# Mutating a minibinder against ribosome-binding factor A

The target is ribosome-binding factor A from a Flavobacteriales bacterium, a protein that helps the small ribosomal subunit mature. Its binding site combines exposed, largely hydrophobic strands with neighbouring helices, including one at the C-terminus that carries tyrosines and leucines.

Target sequence: MENRRQQKIAKVLKQDLAVLFQRESRTMFNGAFITVTSVRVTADLSYAKVHLSIMGKNDENILETVKTKSVEIRTIIAKQVRHQMRKVPNFQFYIDDSLDYYEQIDELLKK

The starting binder is a helical protein of 94 residues: HVTEADYDALFEVWMALVRKFQEPTPEAKRELLRLADEGEKRFKGKMPLQAERLKGLRGQINQAEDPEARRELAQLAILAGARAKKEYREAARQ

The predicted pose of the binder on its target:
Amino acid sequence: MENRRQQKIAKVLKQDLAVLFQRESRTMFNGAFITVTSVRVTADLSYAKVHLSIMGKNDENILETVKTKSVEIRTIIAKQVRHQMRKVPNFQFYIDDSLDYYEQIDELLKK
Amino acid sequence: HVTEADYDALFEVWMALVRKFQEPTPEAKRELLRLADEGEKRFKGKMPLQAERLKGLRGQINQAEDPEARRELAQLAILAGARAKKEYREAARQ
Repeated sequence: MENRRQQKIAKVLKQDLAVLFQRESRTMFNGAFITVTSVRVTADLSYAKVHLSIMGKNDENILETVKTKSVEIRTIIAKQVRHQMRKVPNFQFYIDDSLDYYEQIDELLKK
Repeated sequence: HVTEADYDALFEVWMALVRKFQEPTPEAKRELLRLADEGEKRFKGKMPLQAERLKGLRGQINQAEDPEARRELAQLAILAGARAKKEYREAARQ
């Protein structure tokens, strides 16, 4: 179970990472469209486990690109969130292959 | 019967939407509405749940009044498109 601080950090990171992936799609990720489905921060705040959905061909190649650039991504995020947190966790990236999000999609689209 | 070609067409509709979401112009908004409307009509017969999702997206596009709301819809479209591809893979296994 994540505590309140882990949840606040995860929420900020989820939003800022989503913006980064959208902004840098062409420049860093070969035009792939990437969104963040979840972020979970470890209790010691050292790691953030980031799950992604990737639209594009060769999903695994795009995931490898994200992993290769993980330090660069962290540096960009750290500059963006400096006034909200002093220490940004290291990122671990995974593809989210679940179908569990259809109910959430449908709920958001029915508003 | 839903075919591989039907899923390919669905994925291409979502991709076109996601690409157009990158453009912040009023012309892009009109094109987003057109793509969602055409997709709904195209898939109503064979994939009614997908058509319903595209209908819902059209409504949300009309309601989105600021860049943040539009950005959130773009992210939702990415998720929906990625899931459409996964749904095809799951159906093909059976």

All structures and binding effects described here are predicted by computation, and none has been measured in a laboratory.

Target residues are always labelled as such, and all others belong to the binder. At the start, binder helix 1 lies against target Phe33 and Met55, helix 3 meets the target's C-terminal end, and helix 4 spans both regions. Each trial is compared with the baseline, the best design up to that point.

## Trial 1: Gln22→Lys, Gln60→Met, Ala74→His, Ala82→Met

Together, Gln22→Lys, Gln60→Met, Ala74→His and Ala82→Met give a large predicted loss. In the baseline, Gln22 rests on target Phe33, Gln60 hydrogen-bonds to the backbone of target Lys111, and both helix 4 alanines graze the target. Larger side chains may crowd those spots, but the variant has no reliable pose in which to check this.

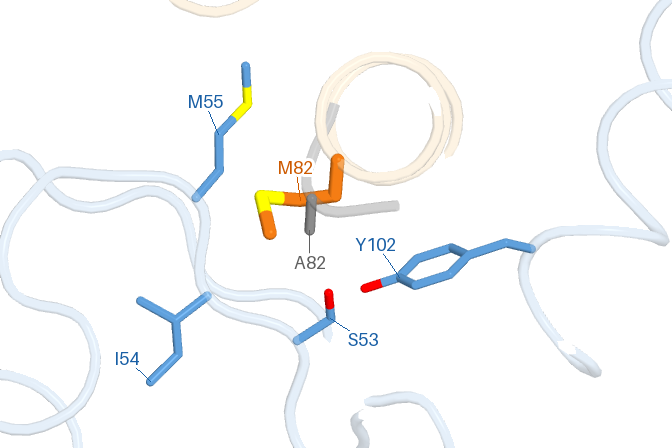
Ala82→Met, with the old side chain in gray, the new one in orange, and target Ser53, Ile54, Met55 and Tyr102 in blue. In every panel, a dashed line is a polar contact in that particular model; only those that persist from model to model count as bonds in the text.

## Trial 2: Gln75→Met

Gln75→Met comes out about level in the prediction, so the baseline stays. Either side chain reaches from helix 4 to target Thr35, which suggests that this contact does not need the amide. Elsewhere, Gln60 loses its hydrogen bond to target Lys111.

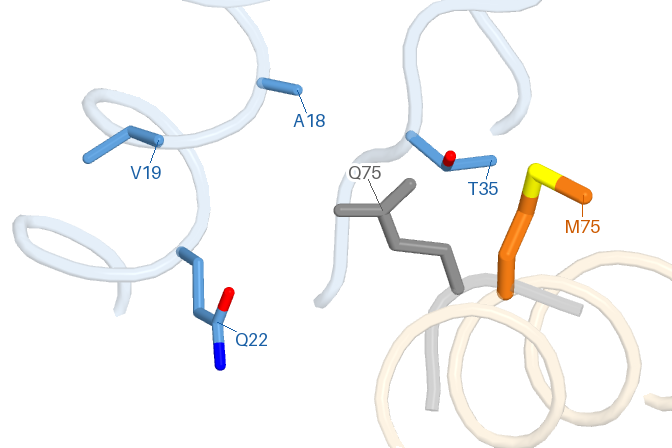
Gln75→Met beside target Ala18, Val19, Gln22 and Thr35.

## Trial 3: Leu76→Phe, Gly81→Lys, Arg83→Gln, Lys85→Gln

With Leu76→Phe, Gly81→Lys, Arg83→Gln and Lys85→Gln in helix 4, the design is far less likely to bind, by the model, and its placement is uncertain. The mutations alter Leu76, which sits against target Ile105, Leu108 and Leu109, and remove the charge that pairs Arg83 with target Asp96. Gly81 and Lys85 lie by target Met55 and Gly56, so several contacts may suffer at once.

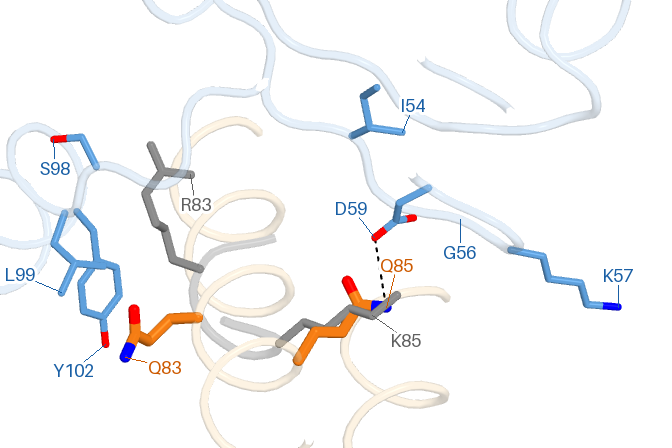
Arg83→Gln and Lys85→Gln with target Gly56, Asp59, Ser98, Leu99 and Tyr102.

## Trial 4: Ile78→Trp, Gly81→Leu

The pair Ile78→Trp and Gly81→Leu scores far below the baseline. Ile78 normally fits against target Phe33, Ile34, Thr35 and Met55, while Gly81 just reaches that methionine. No dependable complex emerges, possibly because the added bulk holds helix 4 away from the strands.

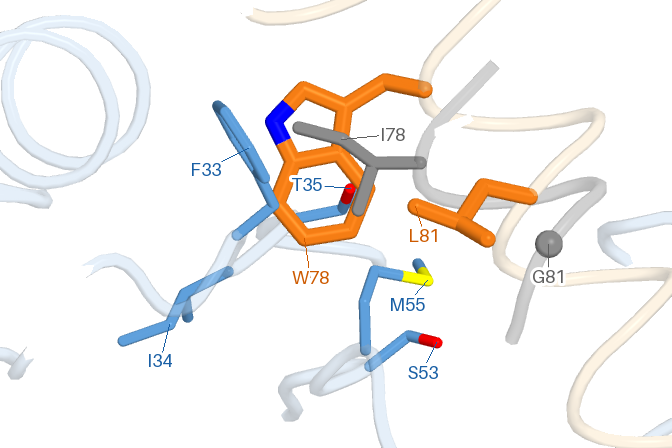
Ile78→Trp and Gly81→Leu with target Phe33, Ile34, Thr35, Ser53 and Met55.

## Trial 5: Gln22→Phe, Gln75→Met

Gln22→Phe with Gln75→Met gives a predicted gain, and both enter the baseline. At the end of helix 1, Phe22 keeps the contact with target Phe33 and adds target Gln22 and Ser25. Next door, Glu23 gains a salt bridge to target Arg26. Because Gln75→Met alone changes little, the phenylalanine probably supplies the benefit, its ring covering more of this partly aromatic surface.

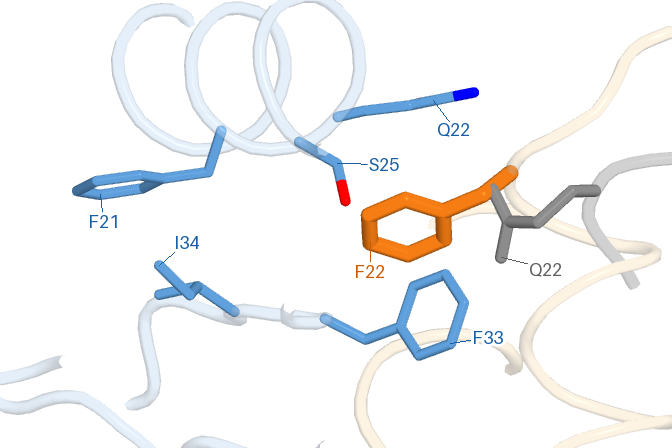
Gln22→Phe among target Phe21, Gln22, Ser25, Phe33 and Ile34.

## Trial 6: Trp14→Ala, Met15→Ala, Ile78→Val, Ala82→Asn

Trp14→Ala, Met15→Ala, Ile78→Val and Ala82→Asn come out far behind in the prediction. All four positions face the target's strands, where Met15 covers target Phe33, Met55 and Gly56. Stripping two large side chains from helix 1 could weaken that packing or the binder's own fold. With no trustworthy pose, this trial cannot single out a cause.

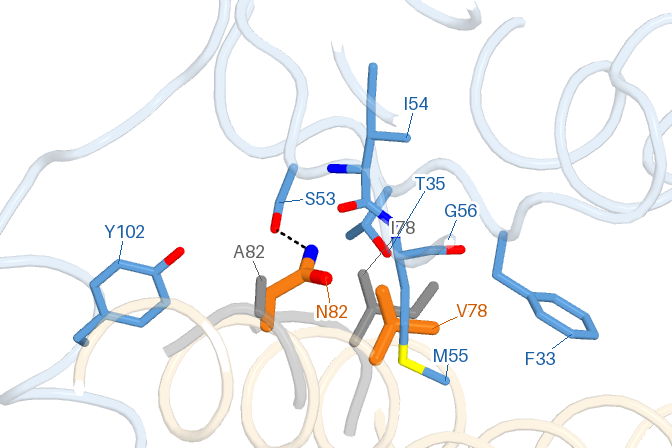
Ile78→Val and Ala82→Asn near target Phe33, Thr35, Ser53, Ile54 and Met55.

## Trial 7: Arg53→Tyr, Leu79→Gln, Arg83→Trp, Lys85→Gly

The combination of Arg53→Tyr, Leu79→Gln, Arg83→Trp and Lys85→Gly is a predicted loss. The new aromatic rings lie along the target's C-terminal helix, and Tyr53 hydrogen-bonds to target Asp106. However, the salt bridges from both arginines to that aspartate disappear, as does the one from Lys85 to target Asp59. Lost charge pairing may outweigh the new packing, and polar Gln79 may be a poor neighbour for target Ile105.

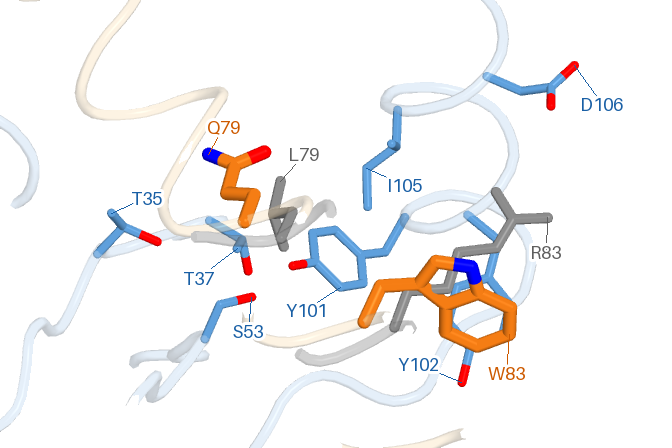
Leu79→Gln and Arg83→Trp with target Tyr101, Tyr102, Ile105 and Asp106.

## Trial 8: Phe11→Trp, Gly56→Ile, Leu79→Phe, Glu90→Ala

By the model, Phe11→Trp, Gly56→Ile, Leu79→Phe and Glu90→Ala make binding far less likely. In the baseline, Phe11 touches target Met55, Gly56 skims target Leu109, and Leu79 sits between the target's strands and C-terminal helix. Glu90 has no lasting partner. Enlarging the first three could overfill the interface, though the complex is too uncertain to show it.

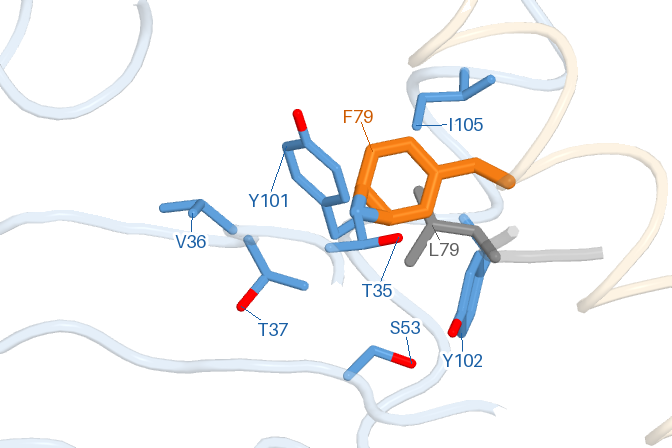
Leu79→Phe amid target Thr37, Ser53, Tyr101 and Ile105.

## Trial 9: Arg89→Tyr

Arg89→Tyr scores below the baseline. Near the end of helix 4, the arginine forms a salt bridge with target Asp59, whereas the neutral tyrosine finds no stable contact. Leu79 also loses some packing, and Lys85 its hydrogen bond to target Gly56. The charge pair plausibly helps hold this end of the helix in place.

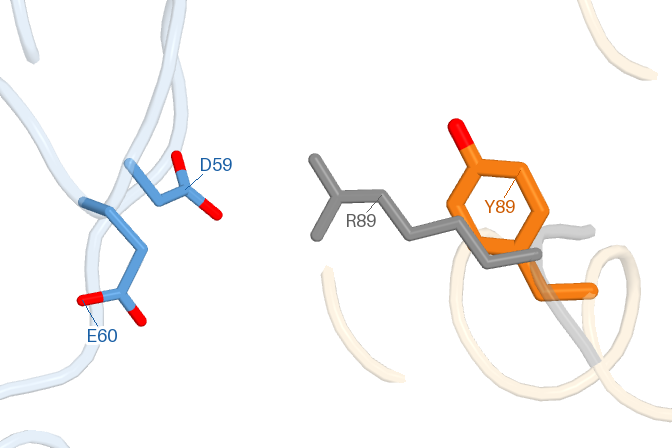
Arg89→Tyr beside target Asp59 and Glu60.

## Trial 10: Phe21→Asn, Glu23→Arg, Leu57→Phe, Arg83→Lys

Phe21→Asn, Glu23→Arg, Leu57→Phe and Arg83→Lys fall behind in the prediction. Lys83 preserves the arginine's bonds to target Tyr102 and Asp106, and Phe57 still meets target Leu109. By contrast, position 21 loses its backbone hydrogen bond to target Gln22, and reversing the charge at 23 breaks the salt bridge with target Arg26. These two mutations look the likelier causes, although neither is tested alone.

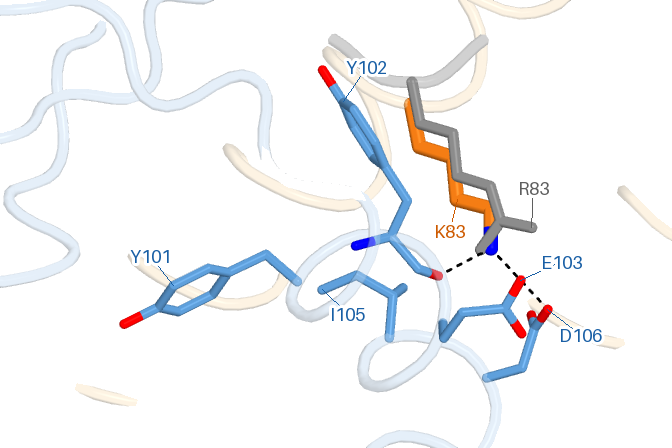
Arg83→Lys with target Tyr102, Ile105 and Asp106.

## Trial 11: Met15→Asp, Leu57→Pro, Gln63→Glu, Glu90→Leu

Met15→Asp, Leu57→Pro, Gln63→Glu and Glu90→Leu bring a large predicted loss and leave the binder without a credible placement. Aspartate puts a charge where methionine lay on hydrophobic target Phe33 and Met55. Proline, which lacks a backbone NH, may distort helix 3 where it meets target Leu109. The other two positions have little contact to lose.

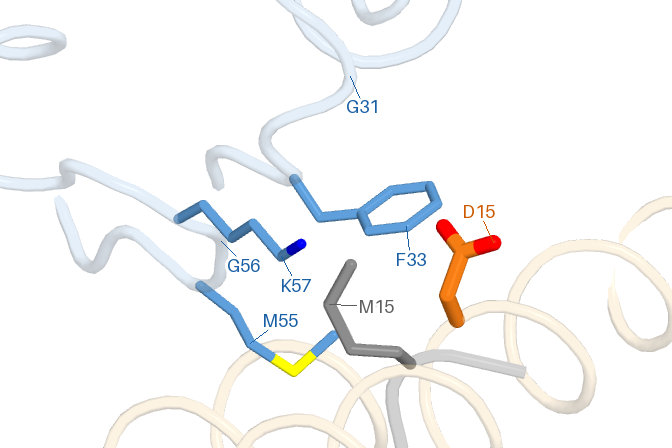
Met15→Asp near target Phe33, Met55 and Gly56.

## Trial 12: Arg19→Phe, Met75→Lys

Arg19→Phe plus Met75→Lys scores far below the baseline. The new residues still touch target Phe33 and Thr35, respectively, but Glu23 loses its salt bridge and Phe22 and Ile78 lose some packing. Lysine's charge may be costly to shield from water here, though the contacts do not fully explain so large a drop.

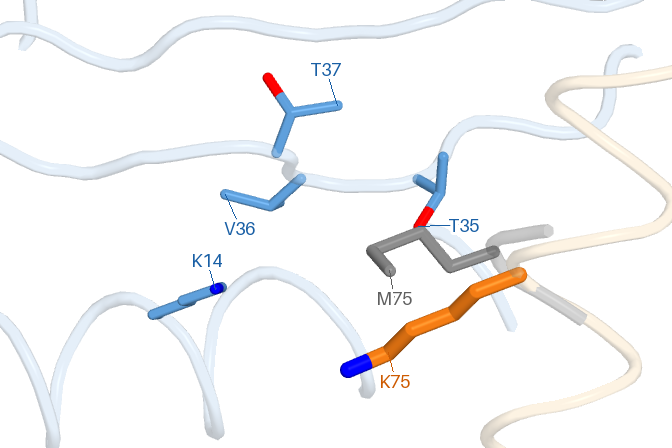
Met75→Lys beside target Lys14, Thr35, Val36 and Thr37.

## Trial 13: Phe21→Asp, Phe22→Asn

After Phe21→Asp and Phe22→Asn, the design is far less likely to bind, by the model. Small polar groups replace both rings at the end of helix 1, including the one covering target Gln22, Ser25 and Phe33. The variant finds no convincing pose, consistent with this patch favoring a broad nonpolar partner.

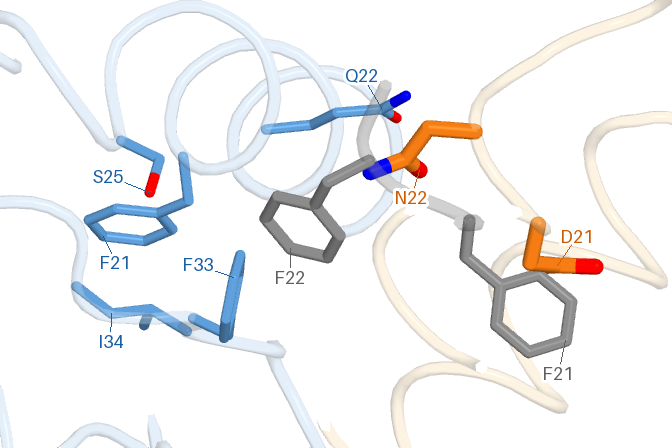
Phe21→Asp and Phe22→Asn, overlaid on the baseline's pose, with target Phe21, Gln22, Ser25 and Phe33.

## Trial 14: Val18→Tyr, Gln60→Trp, Met75→His, Arg83→Val

Val18→Tyr, Gln60→Trp, Met75→His and Arg83→Val come out behind in the prediction. Tyr18 keeps the valine's partners, Trp60 adds packing on target Leu109 and Lys111, and His75 hydrogen-bonds to target Thr35. Yet Val83 cannot pair with target Asp106, and Glu23 parts from target Arg26. The added contacts apparently do not repay those lost.

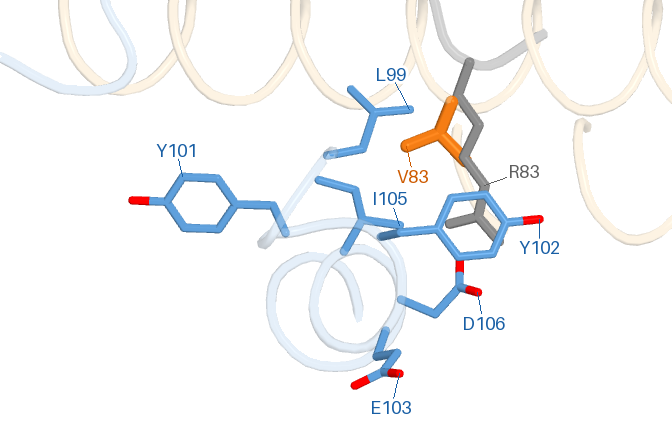
Arg83→Val with target Tyr101, Tyr102, Ile105 and Asp106.

## Trial 15: Leu76→Glu, Ala80→Gly

Leu76→Glu with Ala80→Gly produces a large predicted loss and no well-defined complex. Glutamate brings a charge to a hydrophobic contact with target Leu108. Glycine, close to target Ile105, removes a methyl group and may loosen helix 4. Either could be responsible.

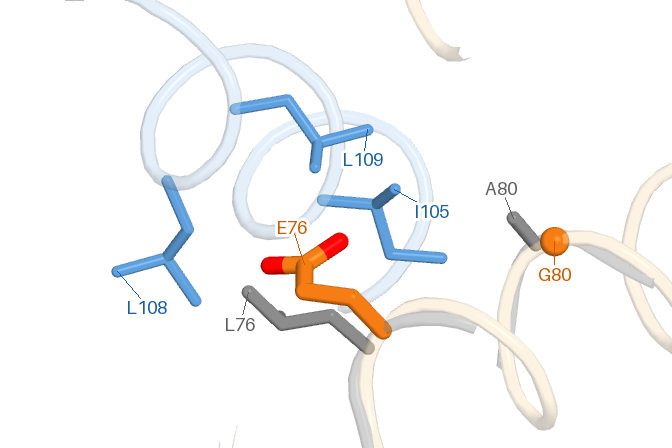
Leu76→Glu and Ala80→Gly, overlaid on the baseline's pose, with target Ile105, Leu108 and Leu109.

## Trial 16: Ala82→Asn

Ala82→Asn gives a large predicted gain and joins the baseline. Where alanine only brushes the strand, asparagine hydrogen-bonds to target Ser53 and the backbone of target Ile54. Its short amide seems to have the reach and polarity to fasten helix 4 there, with bonds that the methionine of trial 1 could not supply. The same mutation appears in trial 6, so that loss probably arises from its companions.

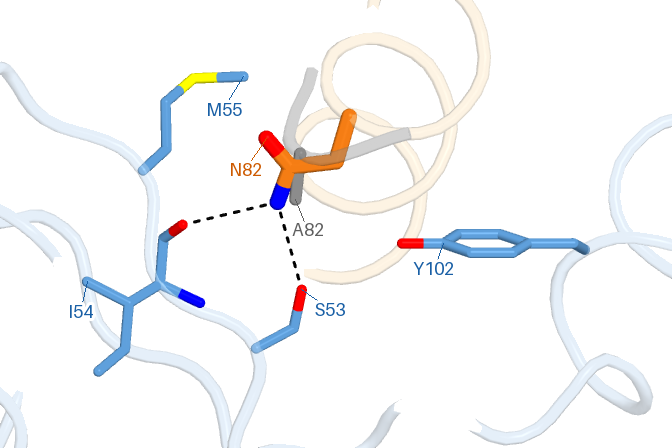
Ala82→Asn beside target Ser53, Ile54, Met55 and Tyr102.

## Trial 17: Glu23→Trp, Leu57→Ile, Ile78→Val, Leu79→Ile

Glu23→Trp, Leu57→Ile, Ile78→Val and Leu79→Ile come out ahead in the prediction, and all are carried forward. In the loop after helix 1, Trp23 trades a salt bridge for broad contact with target Ser25, Arg26, Gly31 and Phe33. Ile57 stays on target Leu109, Val78 exchanges target Phe33 for Ile54, and Ile79 adds target Tyr102 and Ile105. A large ring at the rim and modest reshaping at the centre may both help, but their shares cannot be separated.

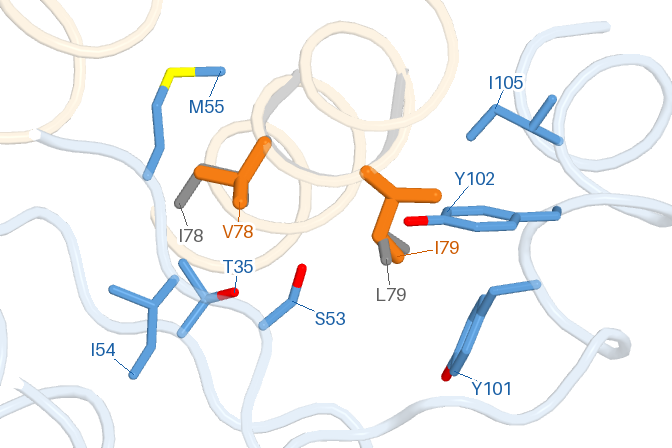
Ile78→Val and Leu79→Ile with target Thr35, Ser53, Ile54, Met55, Tyr101, Tyr102 and Ile105.

## Trial 18: Trp23→Met, Met75→Ile

Trp23→Met with Met75→Ile scores far below the baseline. Ile75 retains the contacts with target Thr35, Thr37 and Tyr101, but Met23 gives up the tryptophan's whole patch and only grazes target Gln22. Hydrogen bonds from Phe21 and Glu68 also vanish. Losing the ring is the more visible explanation, although the branched isoleucine may contribute.

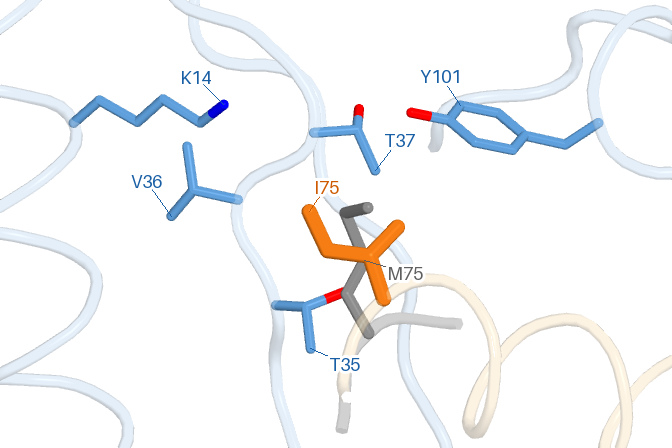
Met75→Ile near target Lys14, Thr35, Thr37 and Tyr101.

## What this target wants from a binder

The best design comes from trial 17 and is far more likely to bind than the start, by the model, with a confidently predicted interface. It carries Gln22→Phe, Glu23→Trp, Leu57→Ile, Gln75→Met, Ile78→Val, Leu79→Ile and Ala82→Asn.

Final sequence: HVTEADYDALFEVWMALVRKFFWPTPEAKRELLRLADEGEKRFKGKMPLQAERLKGIRGQINQAEDPEARRELAMLAVIAGNRAKKEYREAARQ

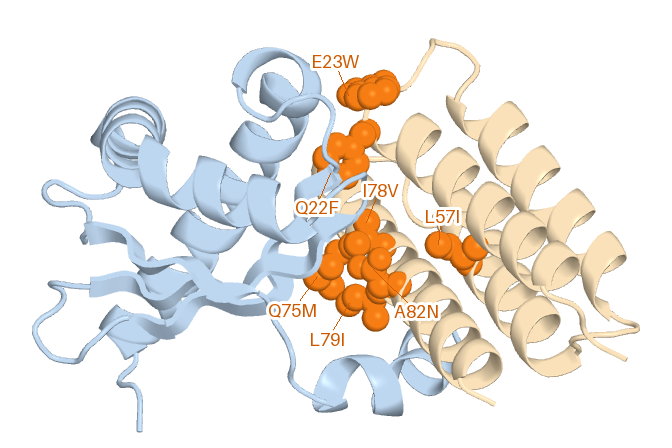
The final complex, with the target in pale blue, the binder in pale orange and side chains that differ from the start as orange spheres.

The predictions most clearly favor asparagine at binder position 82, bonding to target Ser53 and Ile54. They also favor aromatic rings at 22 and 23 around target Phe33, with Phe11, Met15 and Val18 continuing the hydrophobic cover over target Met55. Medium-sized aliphatic residues suit 57, 76, 78 and 79, against the target's strands and C-terminal helix. Positive charges appear useful at 53 and 83, near target Asp106, and at 89, near target Asp59.

The predictions disfavor bulky rings at 78 and 79, charges at 15, 75 and 76, small polar residues at 21 and 22, and new prolines or glycines within the contacting helices. These warnings come from combined mutations, so each is less certain than the effect of a single substitution.